# Side-chain replacements in a nanobody against a Limosilactobacillus DUF771 protein

The site on this DUF771 domain-containing protein from Limosilactobacillus posed a problem of mixed chemistry. Its helices presented lysines, an arginine and a glutamate alongside a tyrosine, while its loops offered prolines and exposed backbone. A binder had to cover the nonpolar surfaces without stranding polar groups away from water or a partner.

The target sequence, possibly one domain of the protein, was: MSKVSLSNLEISIPDNLVVIPKTELDRLWNDELVGRMWGITDVAKRLGVSDKWVRNEILYNPRFKLEIENLKLQGVVIKGPGTSPWRFQASKFGPWLDNHIQNFKWS

The starting binder, a 116-residue nanobody (VHH), was: EVKLVESGGGLVQPGGSLRLSCAASGSTSDMMESGWYRQTPGKQRDLVADIEFYGITFYGDSVKGRFTISRDNTKNTVYLQMNSLKPEDTAVYYCYGEDDDDKHYWGQGTQVTVSS

Co-folded model of the target and the binder:
């Protein structure tokens, strides 16, 4: 059991919990995405939607055509020819999703 | 149910041309990817040409400059213009499509034979 003491106050922290600065928590969460490639299902799960929603509302939606094309040029979004699957660089596509949350048509 | 029907295959002399067609019927969705694969006996299918939803094309190295893929959206048809045909282009050519639900469709194949 770890404790944090503030003058006349004492708080007990269970052994299965830790106290860390919020900036360190944010860094650890960001590190989870570095080097990770997502498929459509990973994107859908992150957004709480179906794979078809991701395709229709983001990947093939004309509203985002230029942005998706730019992400392909940057290597953040990858779709090879033929039967090749969609791939996404999580550490860069994740923030893109966050910045566009208000632009998606939610149902 | 989506059905892909190929046509235009046949026998042609070296240096000749053929135009393959692939008509899609029964679809309620547009194809996100369409294209052509070919297969010779005992080998895996090779990607010949592909055209994606916005019209960007891809060609296999062995056919680049000789083959042209195109699409007529009013007829739901994808074409493969094959020029300067060589004996090594002899194969069964399969039309391929992928819809907006990531479902994949294949035609039954059409034989192209290039020989004297």
């Amino acid at each position: 059991m770890s404790k944090v003491s503030l003058s006349n106050l004492e708080i007990s922290i269970p052994d299965n919990l830790v106290v860390i600065p919020k900036t360190e928590l944010d860094r650890l969460w960001n590190d989870e995405l570095v080097g990770r490639m997502w498929g459509i299902t990973d994107v859908a799960k992150r957004l709480g939607v179906s794979d078809k929603w991701v395709r229709n509302e983001i990947l093939y939606n004309p509203r985002f055509k230029l942005e998706i094309e730019n992400l392909k040029l940057q290597g953040v979004v990858i779709k090879g020819p033929g039967t090749s699957p969609w791939r996404f660089q999580a550490s860069k596509f994740g923030p893109w999703l966050d910045n566009h949350i208000q632009n998606f048509k939610w149902s | 149910e989506v059905k892909l029907v190929e046509s235009g295959g046949g026998l042609v002399q070296p240096g000749g041309s053929l135009r393959l067609s692939c008509a899609a019927s029964g679809s309620t969705s547009d194809m996100m990817e369409s294209g052509w694969y070919r297969q010779t006996p005992g080998k895996q299918r090779d990607l010949v040409a592909d055209i994606e939803f916005y019209g960007i094309t891809f060609y296999g190295d062995s056919v680049k400059g000789r083959f042209t893929i195109s699409r007529d959206n009013t007829k739901n048809t994808v074409y493969l213009q094959m020029n300067s045909l060589k004996p090594e282009d002899t194969a069964v050519y399969y039309c391929y499509g992928e819809d907006d639900d990531d479902k994949h469709y294949w035609g039954q194949g059409t034989q192209v034979t290039v020989s004297s």

Residues were numbered sequentially along each chain, not by an antibody scheme. All structures and outcomes came from computation rather than measurement, so effects on binding are at best plausible predictions. Each variant was built on and compared with the baseline, the best design up to that point.

## 1. Y96->W

Binder Y96, in CDR3, lay against the target loop residues G82 and T83. With tryptophan there, the variant ranked about level with the starting design, which remained the baseline. The complex could not be modelled with confidence, so it was unclear how the larger ring fitted.

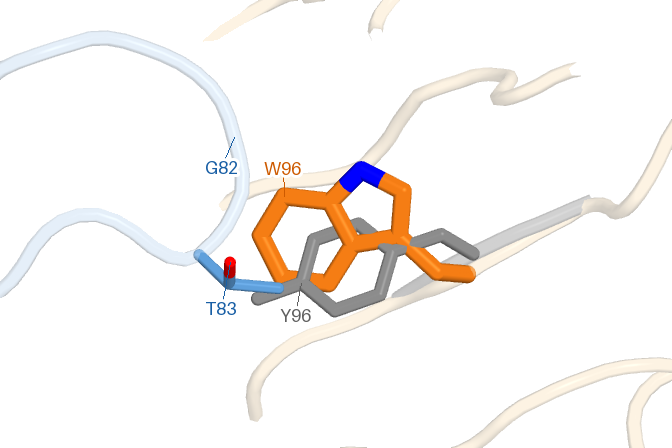
Y96->W beside target G82 and T83, with the old side chain in gray, the new one in orange and target residues in blue. Here and below, any dashes link polar atoms that lie close in one sampled model; only those that persist from model to model count as bonds in the text.

## 2. D50->S + F58->N

Both of these CDR2 residues touched target P81, and binder D50 also contacted target G82 and hydrogen-bonded to its backbone. The variant ranked lower and was set aside. No reliable pose emerged. Losing a carboxylate that can accept a backbone hydrogen bond, or a ring that can cover proline, could each have been responsible.

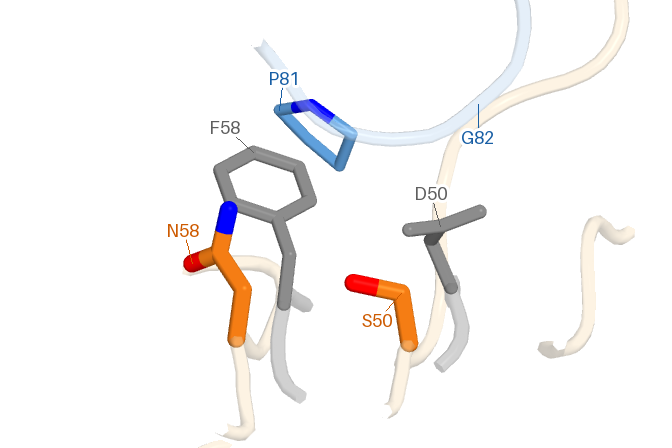
D50->S + F58->N near target P81 and G82.

## 3. Y54->F

In CDR2, binder Y54 hydrogen-bonded to the backbone of target Y60 and rested against target K65. Removing its hydroxyl produced a far higher ranking, and Y54->F entered the baseline.

The phenyl ring contacted target Y60, N61, P62 and K65. Elsewhere, binder E33 gained a hydrogen bond to target Y60, and binder D100 gained one to target N56. The hydroxyl had probably imposed an awkward position on the ring, since a hydrogen bond helps only if it repays the loss of water and suits the surrounding geometry.

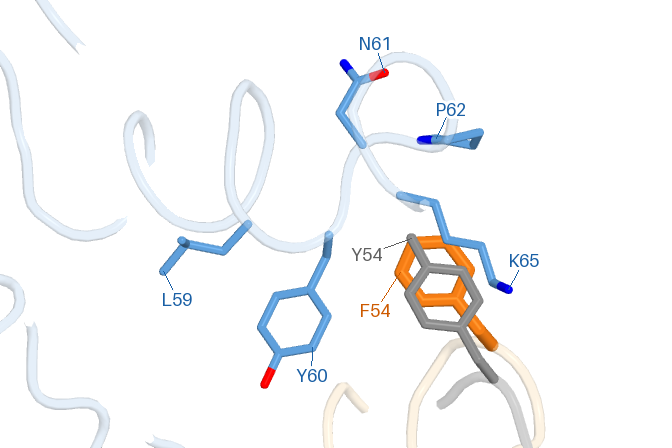
Y54->F among target L59, Y60, N61, P62 and K65.

## 4. F54->E + D100->T

Binder F54 covered the target patch of Y60, N61, P62 and K65, while binder D100, in CDR3, touched target K52 and hydrogen-bonded to target N56. This variant fell far below the baseline and was dropped. Its pose was too uncertain to interpret. A charge on the partly nonpolar patch may have been costly, as may the loss of the aspartate, but the two effects could not be separated.

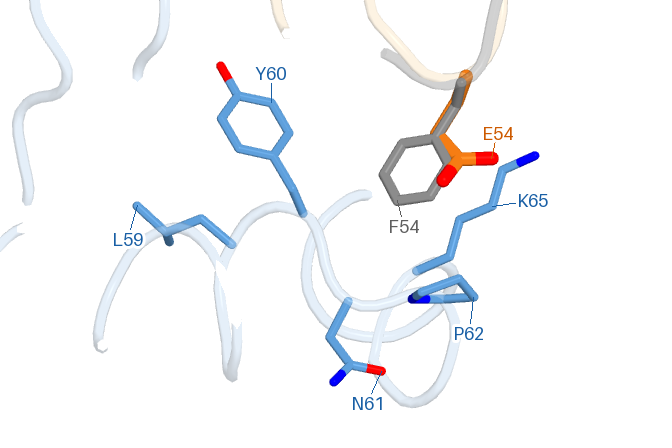
F54->E with target L59, Y60, N61, P62 and K65.

## 5. D100->S

This replacement changed only binder D100, the neighbor of target K52 and hydrogen-bond partner of target N56. The ranking went down, so aspartate stayed. Serine lost both contacts and made only a backbone hydrogen bond to target R55. A carboxylate appeared better suited than a short, neutral hydroxyl to this positively charged helix face.

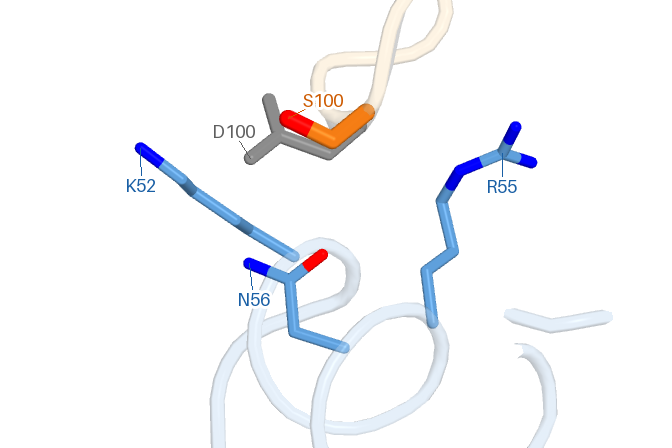
D100->S facing target K52, R55 and N56.

## 6. Y96->F

Binder Y96 still rested on target G82 and T83. Phenylalanine left the ranking essentially unchanged and was not adopted. It touched the same two residues, suggesting that the ring supplied the contact and the hydroxyl added little.

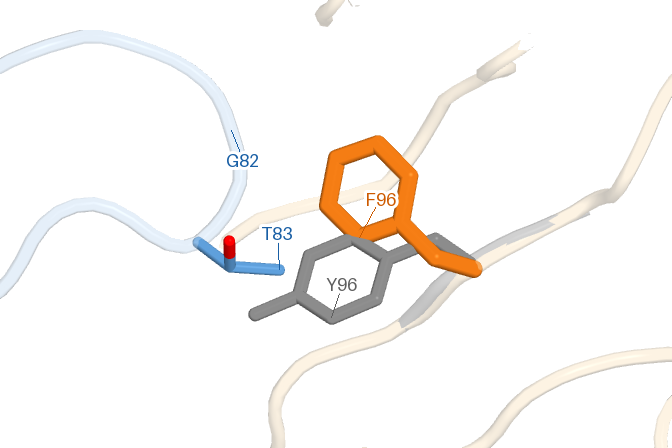
Y96->F next to target G82 and T83.

## 7. F54->Q + D102->E

Binder F54 spanned target Y60, N61, P62 and K65, and binder D102, in CDR3, formed a salt bridge with target R55. The variant ranked about the same as the baseline, which was retained.

Binder Q54 touched only target K65, while E102 preserved the salt bridge. The hydrogen bonds from binder E33 to target Y60 and from binder D100 to target N56 disappeared. In exchange, binder Y96 hydrogen-bonded to the backbone of target G82, and binder E98 and D101 paired with target K79 and K52, respectively. These gains may have offset the losses. In this combination, at least, position 54 did not need a ring.

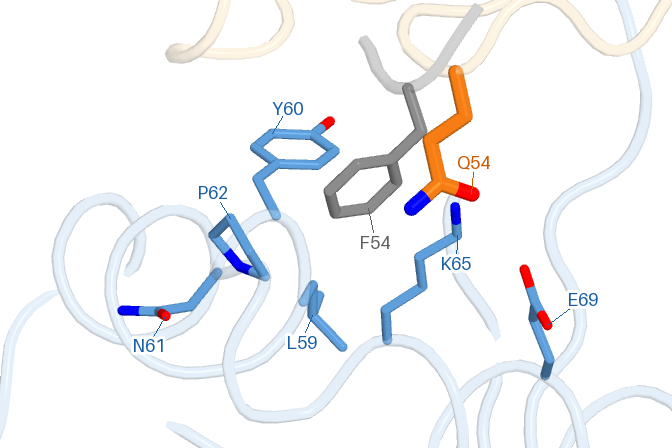
F54->Q with target Y60, N61, P62, K65 and E69.

## 8. E33->G

Binder E33, in CDR1, linked two parts of the target through a hydrogen bond to Y60 and a salt bridge with K79. Without its side chain the design ranked lower, and glutamate was kept. Glycine made no persistent contact, and binder F54 lost touch with target N61. The long acidic side chain probably helped to position the neighboring interface as well as making its own bonds.

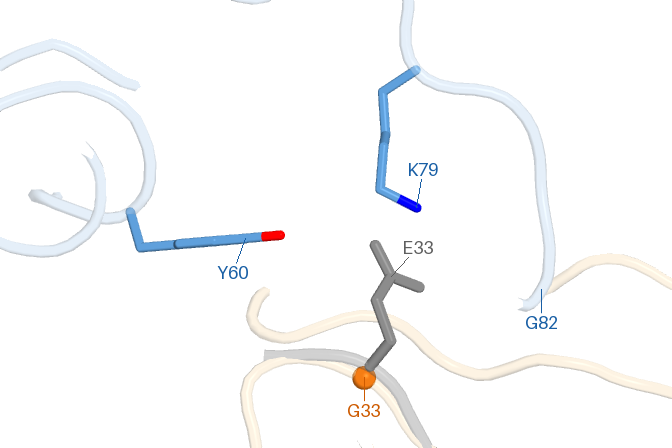
E33->G near target Y60, K79 and G82.

## 9. F53->L

Binder F53, in CDR2, leaned against target Y60. The leucine variant ranked below the baseline and was not carried forward.

Leucine still reached target Y60, but binder F54 lost its contact with target N61, and binder D100 lost its hydrogen bond to target N56. Binder E52 also came close to the like-charged target E69. A branched side chain may have seated the binder differently from a flat ring.

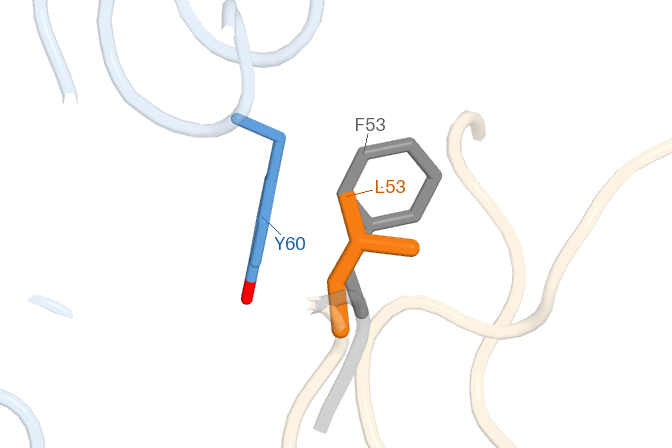
F53->L against target Y60.

## 10. M32->L

Binder M32, in CDR1, also contacted target Y60. Here the variant ranked higher, and M32->L joined the baseline. Leucine kept that contact and added one with target R55. Being branched and less flexible than methionine, it plausibly fitted more snugly between the tyrosine ring and the nonpolar stem of the arginine.

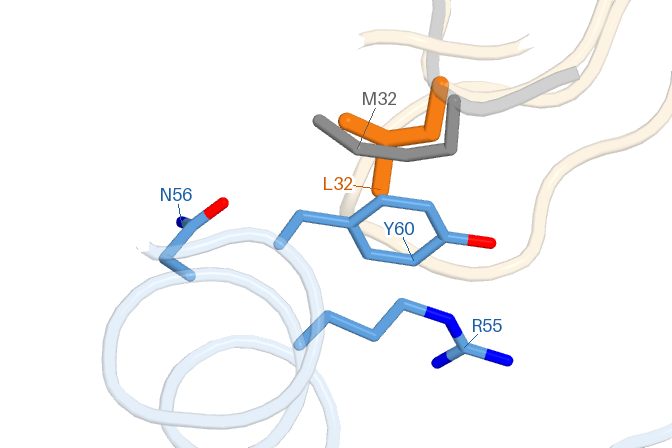
M32->L with target R55, N56 and Y60.

## 11. E98->Q + D102->G

In the current baseline, the CDR3 residues E98 and D102 each formed a salt bridge with target R55. Removing both charges raised the ranking, and the pair was carried forward.

Binder Q98 had no lasting target contact, and G102 only grazed target R55. However, binder D100 and D101 each gained a backbone hydrogen bond to that arginine. A less crowded, less acidic loop may have settled more easily against the helix, and exposed salt bridges often contribute little. Neither replacement was tested alone, so the credit belonged to the pair.

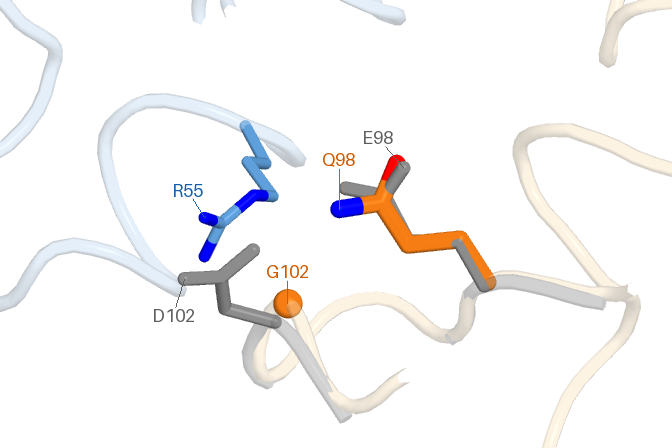
E98->Q + D102->G around target R55.

## 12. F53->Y

This replacement added a hydroxyl to binder F53, the ring adjoining target Y60. The two designs ranked alike, and phenylalanine remained. Tyrosine made the same contact, and its hydroxyl seemed to be accommodated without finding a useful partner.

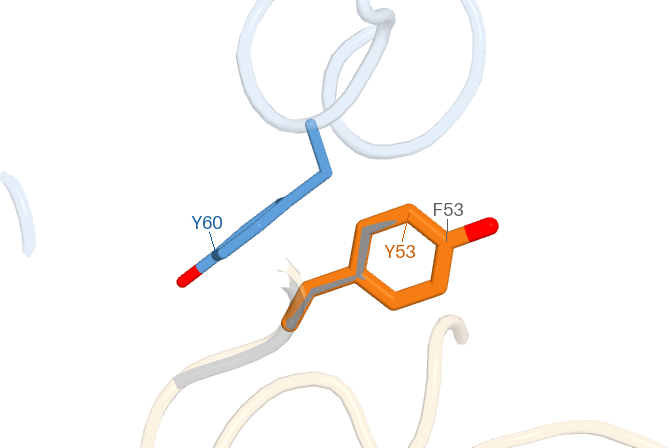
F53->Y beside target Y60.

## 13. F58->L + D100->P

Binder F58 covered target P81. Binder D100 by now made a salt bridge with target K52, a hydrogen bond to target N56 and a backbone hydrogen bond to target R55. A lower ranking left the baseline as it was.

Leucine maintained contact with target P81, but proline scarcely reached the three helix residues. Binder D101 picked up a contact with target K52. Binder E33 traded its bond to target Y60 for contacts with target P81 and G82, and framework Y37 lost its hydrogen bonds to target T83. Proline lacks both a charge and a backbone NH, making it a likely contributor, although the leucine could not be excluded.

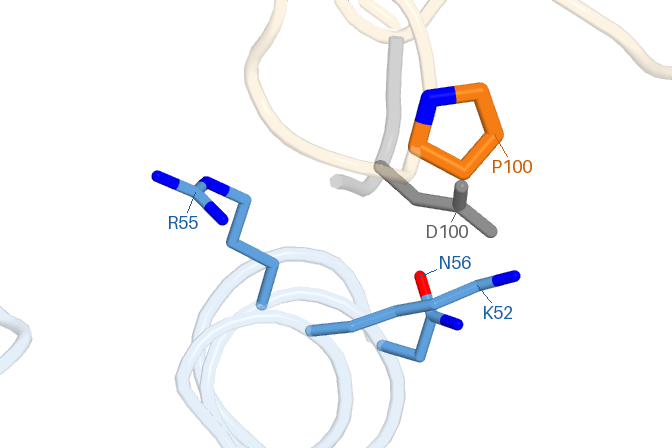
D100->P facing target K52, R55 and N56.

## 14. F53->W + G102->E

Binder F53 sat against target Y60, whereas binder G102 made only marginal contact with target R55. The combination ranked far lower and was discarded.

Tryptophan still touched target Y60. Glutamate formed a salt bridge with target R55 but also pressed against the like-charged target D51. Repulsion was one possible cause and the bulk of tryptophan another. Glutamate at 102 had been tolerated in variant 7, so any penalty from it probably depended on its surroundings.

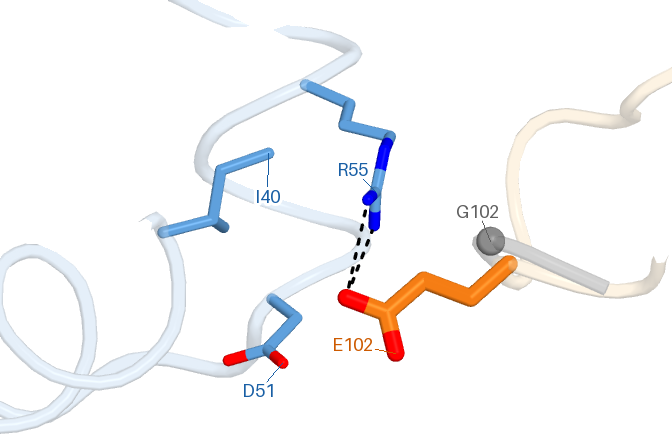
G102->E with target I40, D51 and R55.

## 15. Y96->S + G102->A

Binder Y96 contacted target G82 and T83, and binder G102 lay at the fringe of target R55. This variant ranked beneath the baseline, and neither replacement was kept.

Serine had no stable contact, while alanine, like glycine, merely brushed target R55. Framework Y37 and L47 lost their packing against target T83 and G82, respectively, and binder D101 lost its backbone hydrogen bond to target R55. Since phenylalanine and tryptophan had been tolerated at 96, the missing ring was a plausible cause, though alanine may also have restricted the loop.

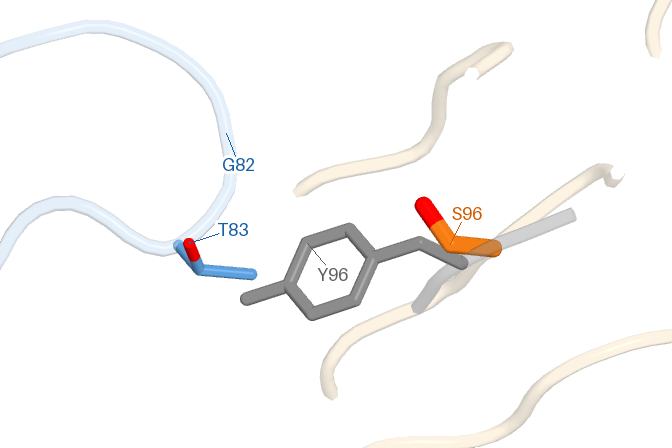
Y96->S near target G82 and T83.

## 16. F58->Y

Binder F58 rested on target P81. Tyrosine made no appreciable difference to the ranking, so the baseline stood. The contact persisted, as expected if the face of the ring mattered more than its tip.

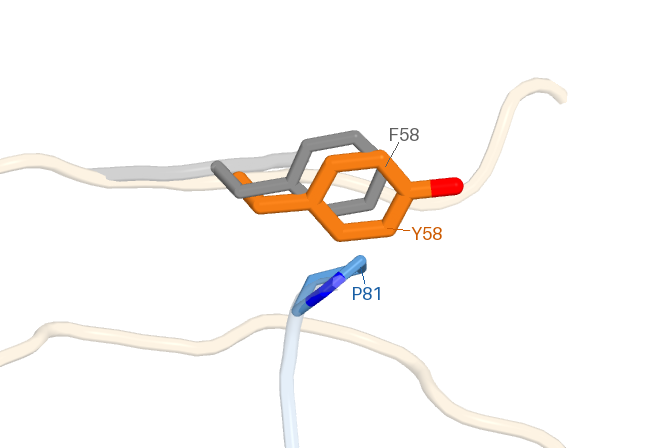
F58->Y against target P81.

## 17. F54->Y

This replacement restored the starting residue where binder F54 contacted target Y60, N61, P62 and K65. The variant ranked lower, and phenylalanine was retained.

Tyrosine hydrogen-bonded to the backbone of target Y60 and N61 and touched target Y60, P62 and K65, but binder D100 lost its backbone hydrogen bond to target R55. As in variant 3, satisfying the hydroxyl seemed to come at the expense of the fit elsewhere.

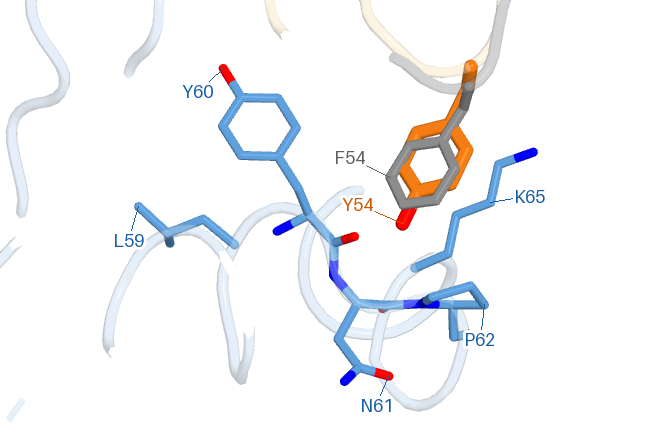
F54->Y among target L59, Y60, N61, P62 and K65.

## 18. E33->I

Binder E33 held its hydrogen bond to target Y60 and its salt bridge with target K79. With isoleucine the design ranked far lower, and the replacement was rejected.

Isoleucine found no consistent partner. Binder L32 also lost contact with target R55 and Y60, and binder D100 lost its backbone hydrogen bond to target R55. Taken with the glycine result, this suggested that the position needed the polar interactions of glutamate, for which nonpolar bulk was no substitute.

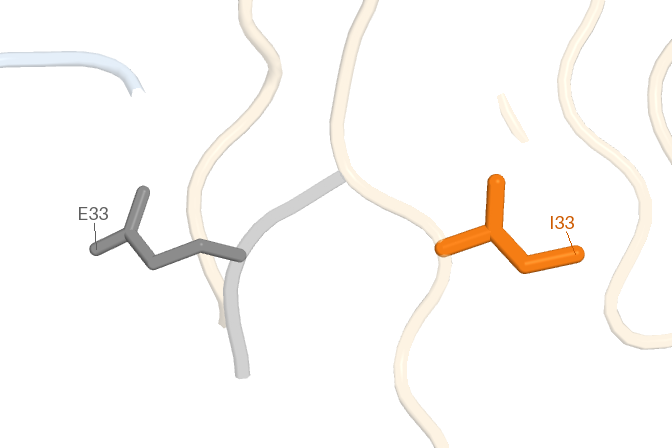
E33->I, with the old binder laid onto the new pose and no target residue close enough to be drawn.

## The final design and what the target favored

The best design was variant 11, which carried M32->L + Y54->F + E98->Q + D102->G. It ranked far higher than the starting nanobody, and its interface was predicted with confidence.

Its sequence was: EVKLVESGGGLVQPGGSLRLSCAASGSTSDMLESGWYRQTPGKQRDLVADIEFFGITFYGDSVKGRFTISRDNTKNTVYLQMNSLKPEDTAVYYCYGQDDDGKHYWGQGTQVTVSS

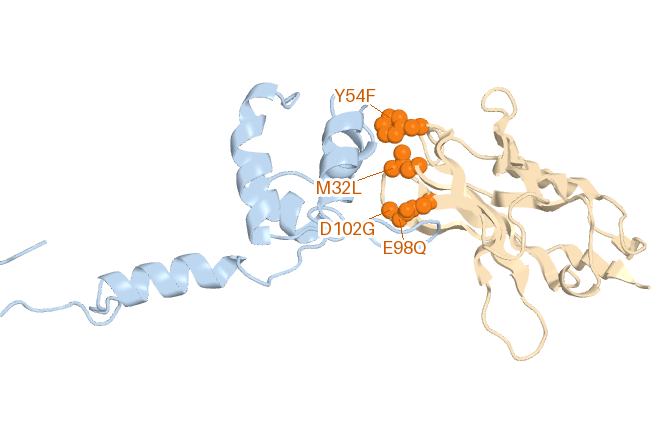
The final complex, with the target in pale blue, the binder in pale orange and the side chains that differ from the start as orange spheres.

The predictions favored nonpolar side chains around target Y60: leucine at binder position 32, phenylalanine or tyrosine at 53, and phenylalanine at 54, although glutamine was tolerated there in one combination. On the target loop from P81 to T83, they supported rings at binder positions 58 and 96, with or without a hydroxyl. Binder D50 and framework Y37, L47 and W106, together with H104 in CDR3, also contacted this loop, but none was tested alone.

Acidic side chains were favored at two specific places: binder E33, between target Y60 and K79, and binder D100, beside target K52 and N56. Around target R55, the predictions preferred backbone hydrogen bonds, with neutral Q98 and G102 as a pair, to additional salt bridges.

The predictions argued against removing the carboxylate at binder position 33 or 100, placing leucine at 53, or using tyrosine at 54. On weaker evidence from paired replacements, they also discouraged small polar residues at 50, 58 and 96, glutamate at 54, tryptophan at 53, and an acid at 102 that crowds target D51.